# A nanobody against the surface loops of MsrB

Peptide methionine sulfoxide reductase MsrB is an enzyme that repairs oxidized methionine in proteins. The site studied here consisted mostly of loops around a short helical turn, with charged side chains lying beside aromatic rings and a proline.

Target sequence: MEKVVKSEAEWRAQLSPEEFSVLREAGTERPFTGEYVDTKTEGVYSCRACGAELFRSDTKFESHCGWPSFFEPSESEAVRLIEDRSHGMVRTEVRCARCDSHLGHVFHGEGYATPTDDRYCINSISLRLEPKV

Starting nanobody sequence: QLQLVESGGGLVQAGGSLRLSCTASGSAYLMGWFRQGPGKEREFVASILVSRGRTYYADSVKGRFTISRDNAKNTLYLQMNSLKSEDTAVYYCAAFEGLGGFLDYRHWGKGTRVTVSS

Computed backbone of the complex, before any changes:
Amino acid sequence: MEKVVKSEAEWRAQLSPEEFSVLREAGTERPFTGEYVDTKTEGVYSCRACGAELFRSDTKFESHCGWPSFFEPSESEAVRLIEDRSHGMVRTEVRCARCDSHLGHVFHGEGYATPTDDRYCINSISLRLEPKV
Amino acid sequence: QLQLVESGGGLVQAGGSLRLSCTASGSAYLMGWFRQGPGKEREFVASILVSRGRTYYADSVKGRFTISRDNAKNTLYLQMNSLKSEDTAVYYCAAFEGLGGFLDYRHWGKGTRVTVSS
Repeated sequence: MEKVVKSEAEWRAQLSPEEFSVLREAGTERPFTGEYVDTKTEGVYSCRACGAELFRSDTKFESHCGWPSFFEPSESEAVRLIEDRSHGMVRTEVRCARCDSHLGHVFHGEGYATPTDDRYCINSISLRLEPKV
Repeated sequence: QLQLVESGGGLVQAGGSLRLSCTASGSAYLMGWFRQGPGKEREFVASILVSRGRTYYADSVKGRFTISRDNAKNTLYLQMNSLKSEDTAVYYCAAFEGLGGFLDYRHWGKGTRVTVSS
């Protein structure tokens, strides 16, 4: 996979301030406000910053947590997982493996009846839905 | 009103094999098997993503159990090999019926009992 590397200035020119805050500064959108929280459209969710395929709609599930939730990325190599000890807790940050943009966090073992029992809790603004025709 | 009917359970000695079947009355996006052992919570066993044929297994059964689907018969199978006493449980067929590619509503069968004797 060929990486996408850009300067901060190049990213600021490409991304809106809200997009930059989440994708490059690891911000979190407010719960239940994102475009894709309740989306049922079939398709592929790509990285907003670089266009790499990240998630497929057939792994999207209802979590009631306020952010779009997936039980698995399109490929294991599509994302990079990083220990995050910020905010006084230990979480696993999810980043786009191609451009290193922040996507959200993954939570394990919460008791959802999906195949992996993983919840990739992803900011809607980090994603772009490409609908299946 | 997706209906799921399991069969194939029974008594088997440790090290033996069984094949479970689940016939579905309609289409689903994700189908799989869960089990509930004595005094335990219901736990995931295996599933298959219908659109892509991708399979998933719990670590406790990986390498011993195989999930498969016969599209013509609308039937889901679980081949269970090298059975252990810990595999004793009621096995439930489950399916997600959803809208588009979104997993929304899960249906359960009534279960089939598997008892592994030592």

No experiments were involved, and every structure and effect on binding described here was predicted by computation. Residues are numbered sequentially along each chain, not by an antibody scheme, and the nanobody's three binding loops are called CDR1, CDR2 and CDR3.

In the starting model, CDR2 faced the target's acidic D58 and E72. CDR3 ran along target residues K60 to E62 and also reached K40 and A113. The binder's L30, F44 and Y56 gathered around the target's P115.

## CDR3 and the target's backbone

The first design carried R106D, near the end of CDR3, and predicted affinity fell. The arginine had rested against the target's A113 and hydrogen-bonded to its backbone. With aspartate, the nanobody could not be placed reliably on the target. Aspartate is much shorter and cannot donate such a bond, which probably accounted for the loss, although the charge reversal may also have mattered.

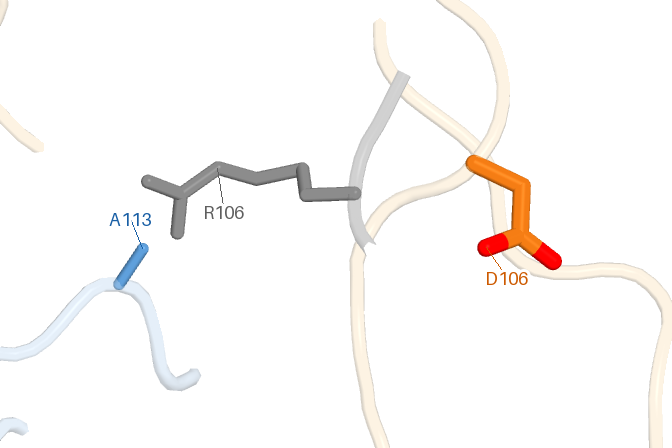
R106D beside target A113, with the old side chain in gray, the new one in orange and the target in blue. The close-ups each come from a single predicted structure, whose polar contacts are dashed; some don't hold up in repeat predictions, and the text doesn't count them.

L103Y, in the same loop, gave a poorer predicted binder than the starting design. The leucine's backbone had hydrogen-bonded to that of target K60, while its side chain lay against target F61 and F71. The variant had no well-defined binding mode. A rigid, hydroxyl-bearing ring plausibly could not fit against the two phenylalanines while keeping the backbones paired. The starting sequence remained the best design so far.

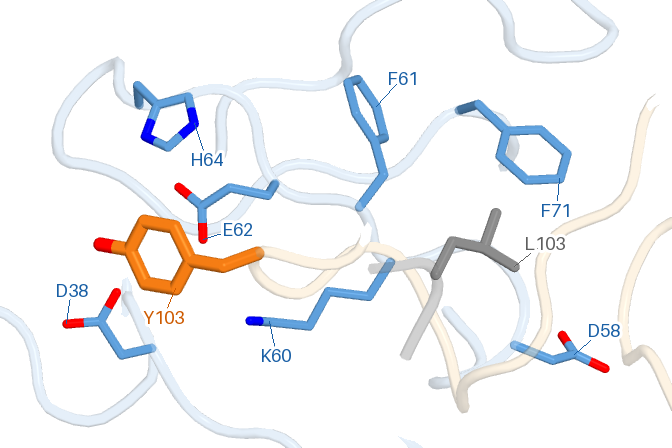
L103Y, with the variant laid onto the earlier pose among target residues including K60, F61, E62 and F71.

## Around the target's D58 and E72

With Y29H in CDR1, predicted affinity rose. The tyrosine had only grazed the target's E42, whereas the histidine settled against target D58 and hydrogen-bonded to its backbone. The smaller ring appeared to put a polar nitrogen where the helical turn could use it. This became the best design so far, and H29 was carried forward.

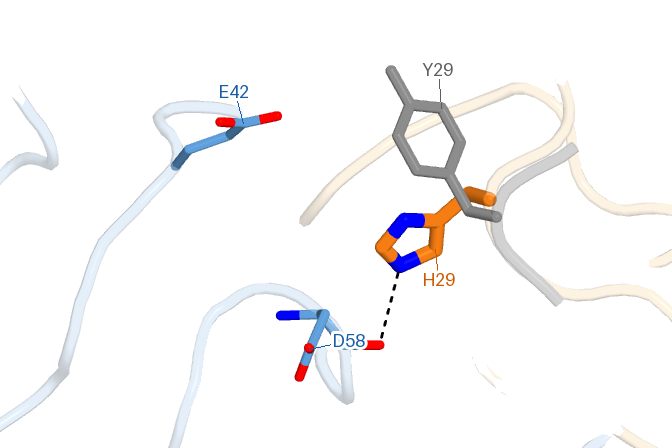
Y29H with target residues E42 and D58.

Adding G100T in CDR3 left predicted affinity essentially unchanged. The glycine had made glancing contact with target K40 and S57, and the threonine only brushed K40. There seemed to be room for a small side chain but little for it to engage, and glycine was retained.

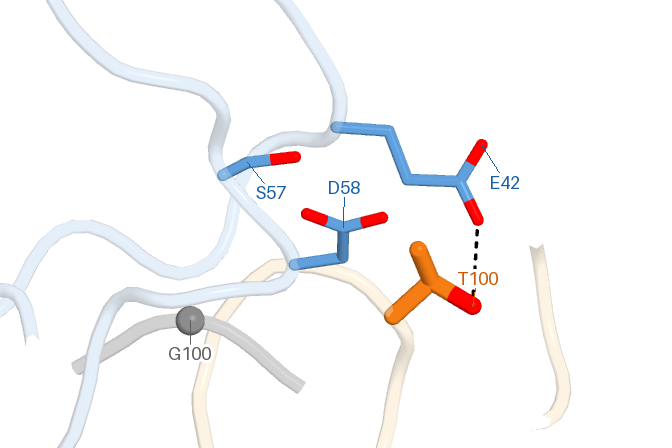
G100T near target E42, S57 and D58, with the old binder laid onto the new pose.

The CDR2 mutation R54Y produced a far poorer predicted binder and was dropped. The arginine had lain against the target's E72 and formed a salt bridge with it, and the tyrosine variant yielded no dependable complex. Tyrosine can hydrogen-bond to a carboxylate but cannot balance its charge, so the result suggested that the positive charge, on a long flexible side chain, was what counted.

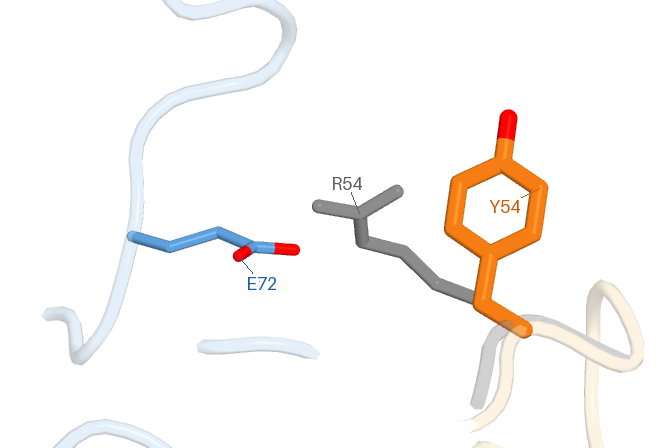
R54Y opposite target E72.

## The P115 loop and the neighbouring acidic patch

Predicted affinity fell steeply with L30Y in CDR1. The leucine had sat against the ring of target P115, and with tyrosine the nanobody's placement became uncertain. Other binder side chains already surrounded this proline, so there was probably too little space for a larger, more polar residue. Leucine stayed.

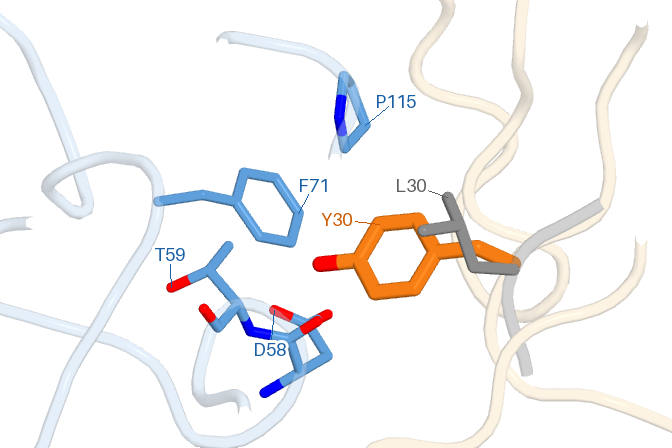
L30Y, with the variant laid onto the earlier pose beside target D58, T59, F71 and P115.

The next design combined S47M, at the framework edge of CDR2, with D104N in CDR3, and it was a better predicted binder. The serine had scarcely reached target P115, but methionine packed against it, as suits a long, flexible, nonpolar side chain. The binder's D104 had formed a salt bridge with target K40 in the starting model but had no stable partner in the best design so far, and asparagine only skimmed target E62. The contacts pointed toward methionine, although this comparison could not separate the two mutations. Both were carried forward with H29.

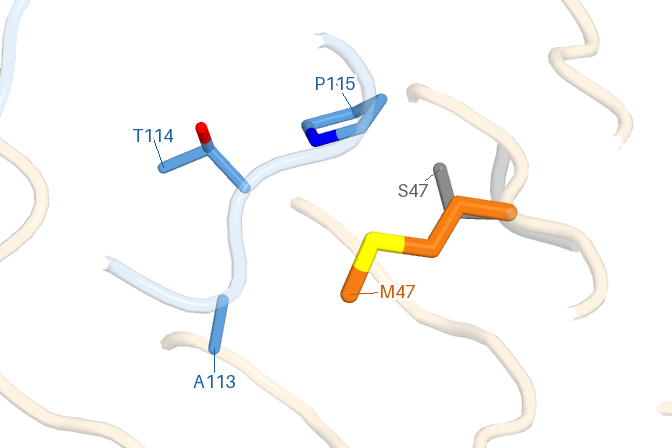
S47M beside target A113, T114 and P115.

S51Q in CDR2 and G101K in CDR3 together lowered predicted affinity. The serine's hydrogen bond to target D58 disappeared, and glutamine made only a marginal contact with target K132. The glycine had lightly touched target K40 and K60, while lysine found no lasting partner. The binder's F34 and F96 also lost their packing against target A113. Either the missing hydrogen bond or a new positive charge near two target lysines could have been responsible, and neither mutation was kept.

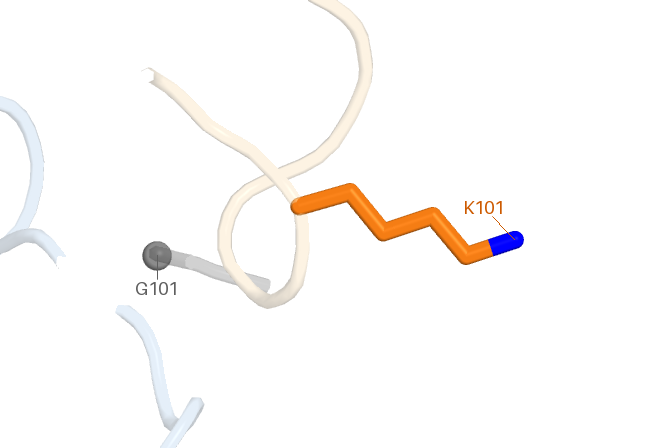
G101K, with the old binder laid onto the new pose and no target residue close enough to be drawn.

L30N, back in CDR1, made a much poorer predicted binder. In the best design so far, the leucine contacted both F71 and P115 of the target, whereas asparagine left both and barely met D58. The binder's H29 also lost its hydrogen bond and packing with target D58, and its F96 came away from target A113. Taken with L30Y, this implied that position 30 needed both nonpolar character and moderate size. Leucine was again retained.

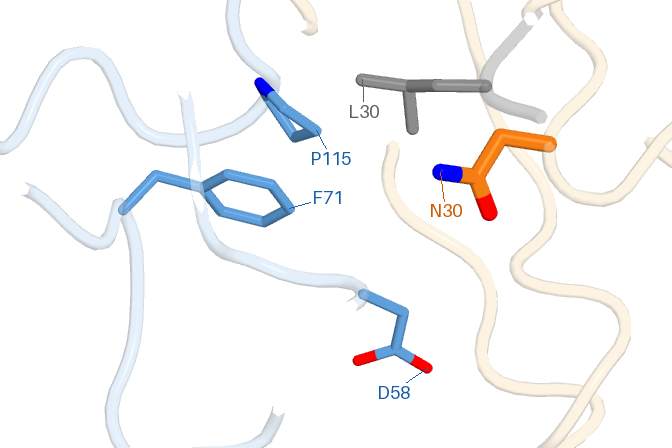
L30N with target D58, F71 and P115.

When F96D was introduced at the base of CDR3, predicted affinity fell. The phenylalanine had covered target A113, and aspartate made no consistent contact. The binder's R54 gained packing on target E72 and its R106 gained a hydrogen bond to the A113 backbone, but these did not make up the difference. A carboxylate was probably a poor replacement for a ring beside alanine's methyl group, and the mutation was set aside.

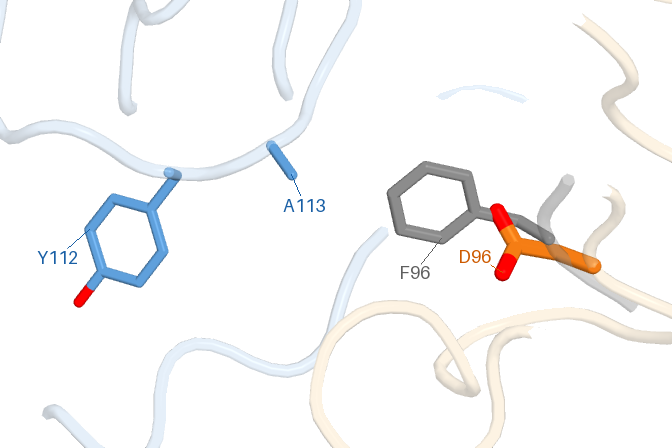
F96D near target Y112 and A113.

L49K in CDR2 caused a large fall in predicted affinity. The leucine had leaned on target D58, and the lysine variant had no trustworthy bound arrangement. Lysine beside aspartate might seem complementary, but D58 was already engaged by the binder's S51 and R52. A further charge may have crowded that network or been costly to bury, and leucine remained in place.

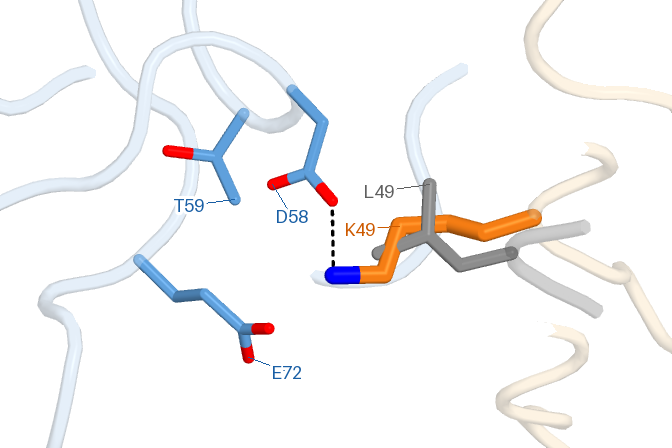
L49K with target D58, T59 and E72.

## The middle of CDR3 and the target's K40

Pairing G101K with F102D gave a poorer predicted binder. The phenylalanine had packed against target K40, F61 and E62, whereas aspartate held none of them and the lysine only grazed E62. The nanobody shifted, bringing its L99 onto target F61 and F71 and its R54 against E72. Meanwhile its L103 lost target F61 and its F34 lost target A113. Removal of the ring was a plausible cause, but G101K was never tried alone and may have contributed. Neither mutation was adopted.

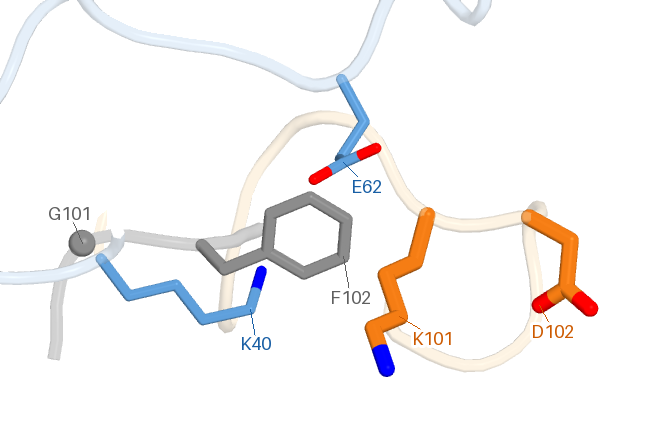
F102D and G101K near target K40 and E62, with the old binder laid onto the new pose.

With L99S in the same loop, predicted affinity rose sharply. The residue's own contacts explained little, since leucine had just brushed target K40 and serine just brushed K40 and E42. The larger change came next door, where the backbone of the binder's G100 gained hydrogen bonds to target E42 and S57 and to the backbone of D58. The binder's H29 gave up its packing on D58. Replacing a bulky, little-used side chain probably let the loop settle closer and bond through its main chain. S99 joined H29, M47 and N104 in the best design so far.

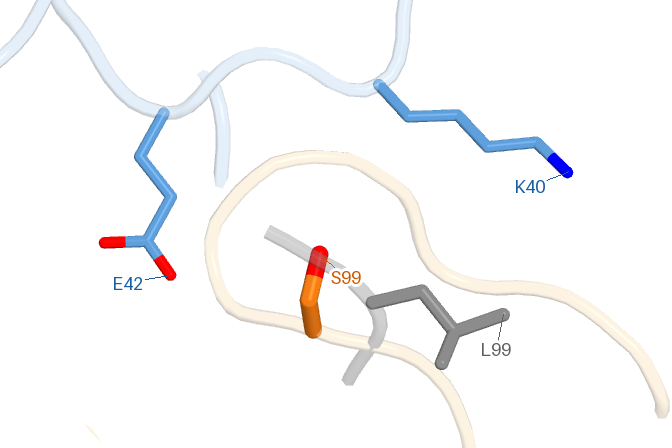
L99S beside target K40 and E42.

## Nonpolar contacts at the target's P115 and F61

The reversion M47S lowered predicted affinity. In this background the methionine lay against both T114 and P115 of the target, while serine hardly reached P115. Because N104 was unchanged, the comparison isolated position 47 and supported the inference that methionine helped by filling the space beside this loop. Methionine was kept.

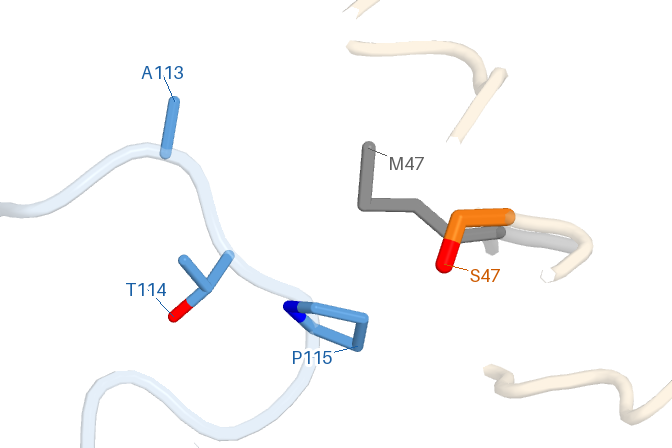
M47S with target A113, T114 and P115.

The CDR3 variant L103V was a poorer predicted binder. Leucine had formed main-chain hydrogen bonds with the backbone of target K60 and E62 and had contacted F61 and F71, but valine kept only the F61 contact. The binder's M47 and F96 also lost target T114 and its G100 lost the bond to E42, although its H29 regained packing on D58. Valine is shorter and branches next to the backbone, which may have disturbed both packing and pairing. Since the larger tyrosine had also lowered predicted affinity, the position appeared to select for leucine's shape.

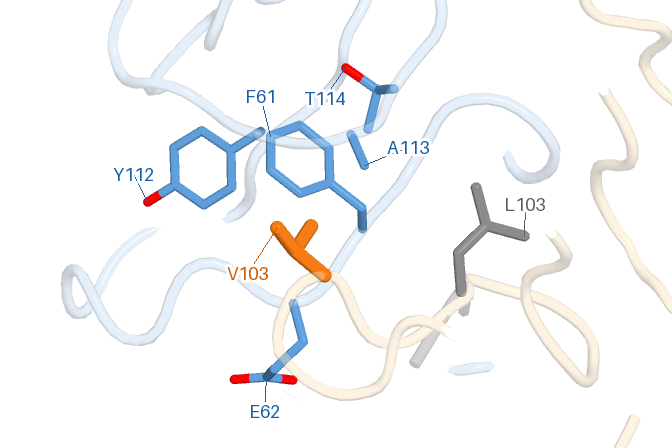
L103V with target F61, E62, Y112, A113 and T114, the old binder laid onto the new pose.

## The interface as a whole

The best design overall carried Y29H, S47M, L99S and D104N. It was a far better predicted binder than the starting nanobody, and its interface was modelled with confidence.

Final nanobody sequence: QLQLVESGGGLVQAGGSLRLSCTASGSAHLMGWFRQGPGKEREFVAMILVSRGRTYYADSVKGRFTISRDNAKNTLYLQMNSLKSEDTAVYYCAAFEGSGGFLNYRHWGKGTRVTVSS

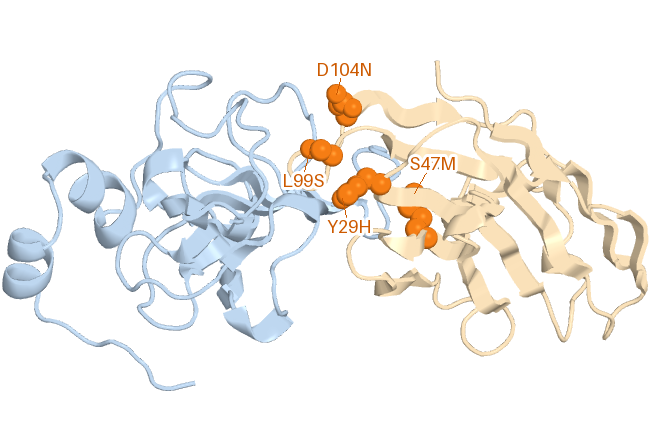
The whole final complex, with the target in pale blue, the binder in pale orange and the side chains that differ from the start as orange spheres.

The predictions favored well-fitted nonpolar side chains over the target's F61, F71 and the stretch from A113 to P115. On the binder, this meant leucine at 30 and 103, methionine at 47, and phenylalanine at 96 and probably 102. The binder's aromatic F34, F44, Y56 and W108 completed that surface but were never varied.

Against the target's acidic residues, the predictions favored the binder's R54 opposite E72 and its uncharged L49 beside D58, where S51 and R52 supplied the polar contacts. They also favored bonds to the target's backbone, from histidine at 29 and from the main chain of G100 and L103, with a small polar residue at 99 apparently helping CDR3 into place. Arginine was preferred to aspartate at 106, beside target A113.

The changes to avoid, on these predictions, were tyrosine or shorter side chains at binder positions 30 and 103, acids in place of packed rings, loss of the charge at 54, and lysine at 49, however attractive the nearby aspartate made it look.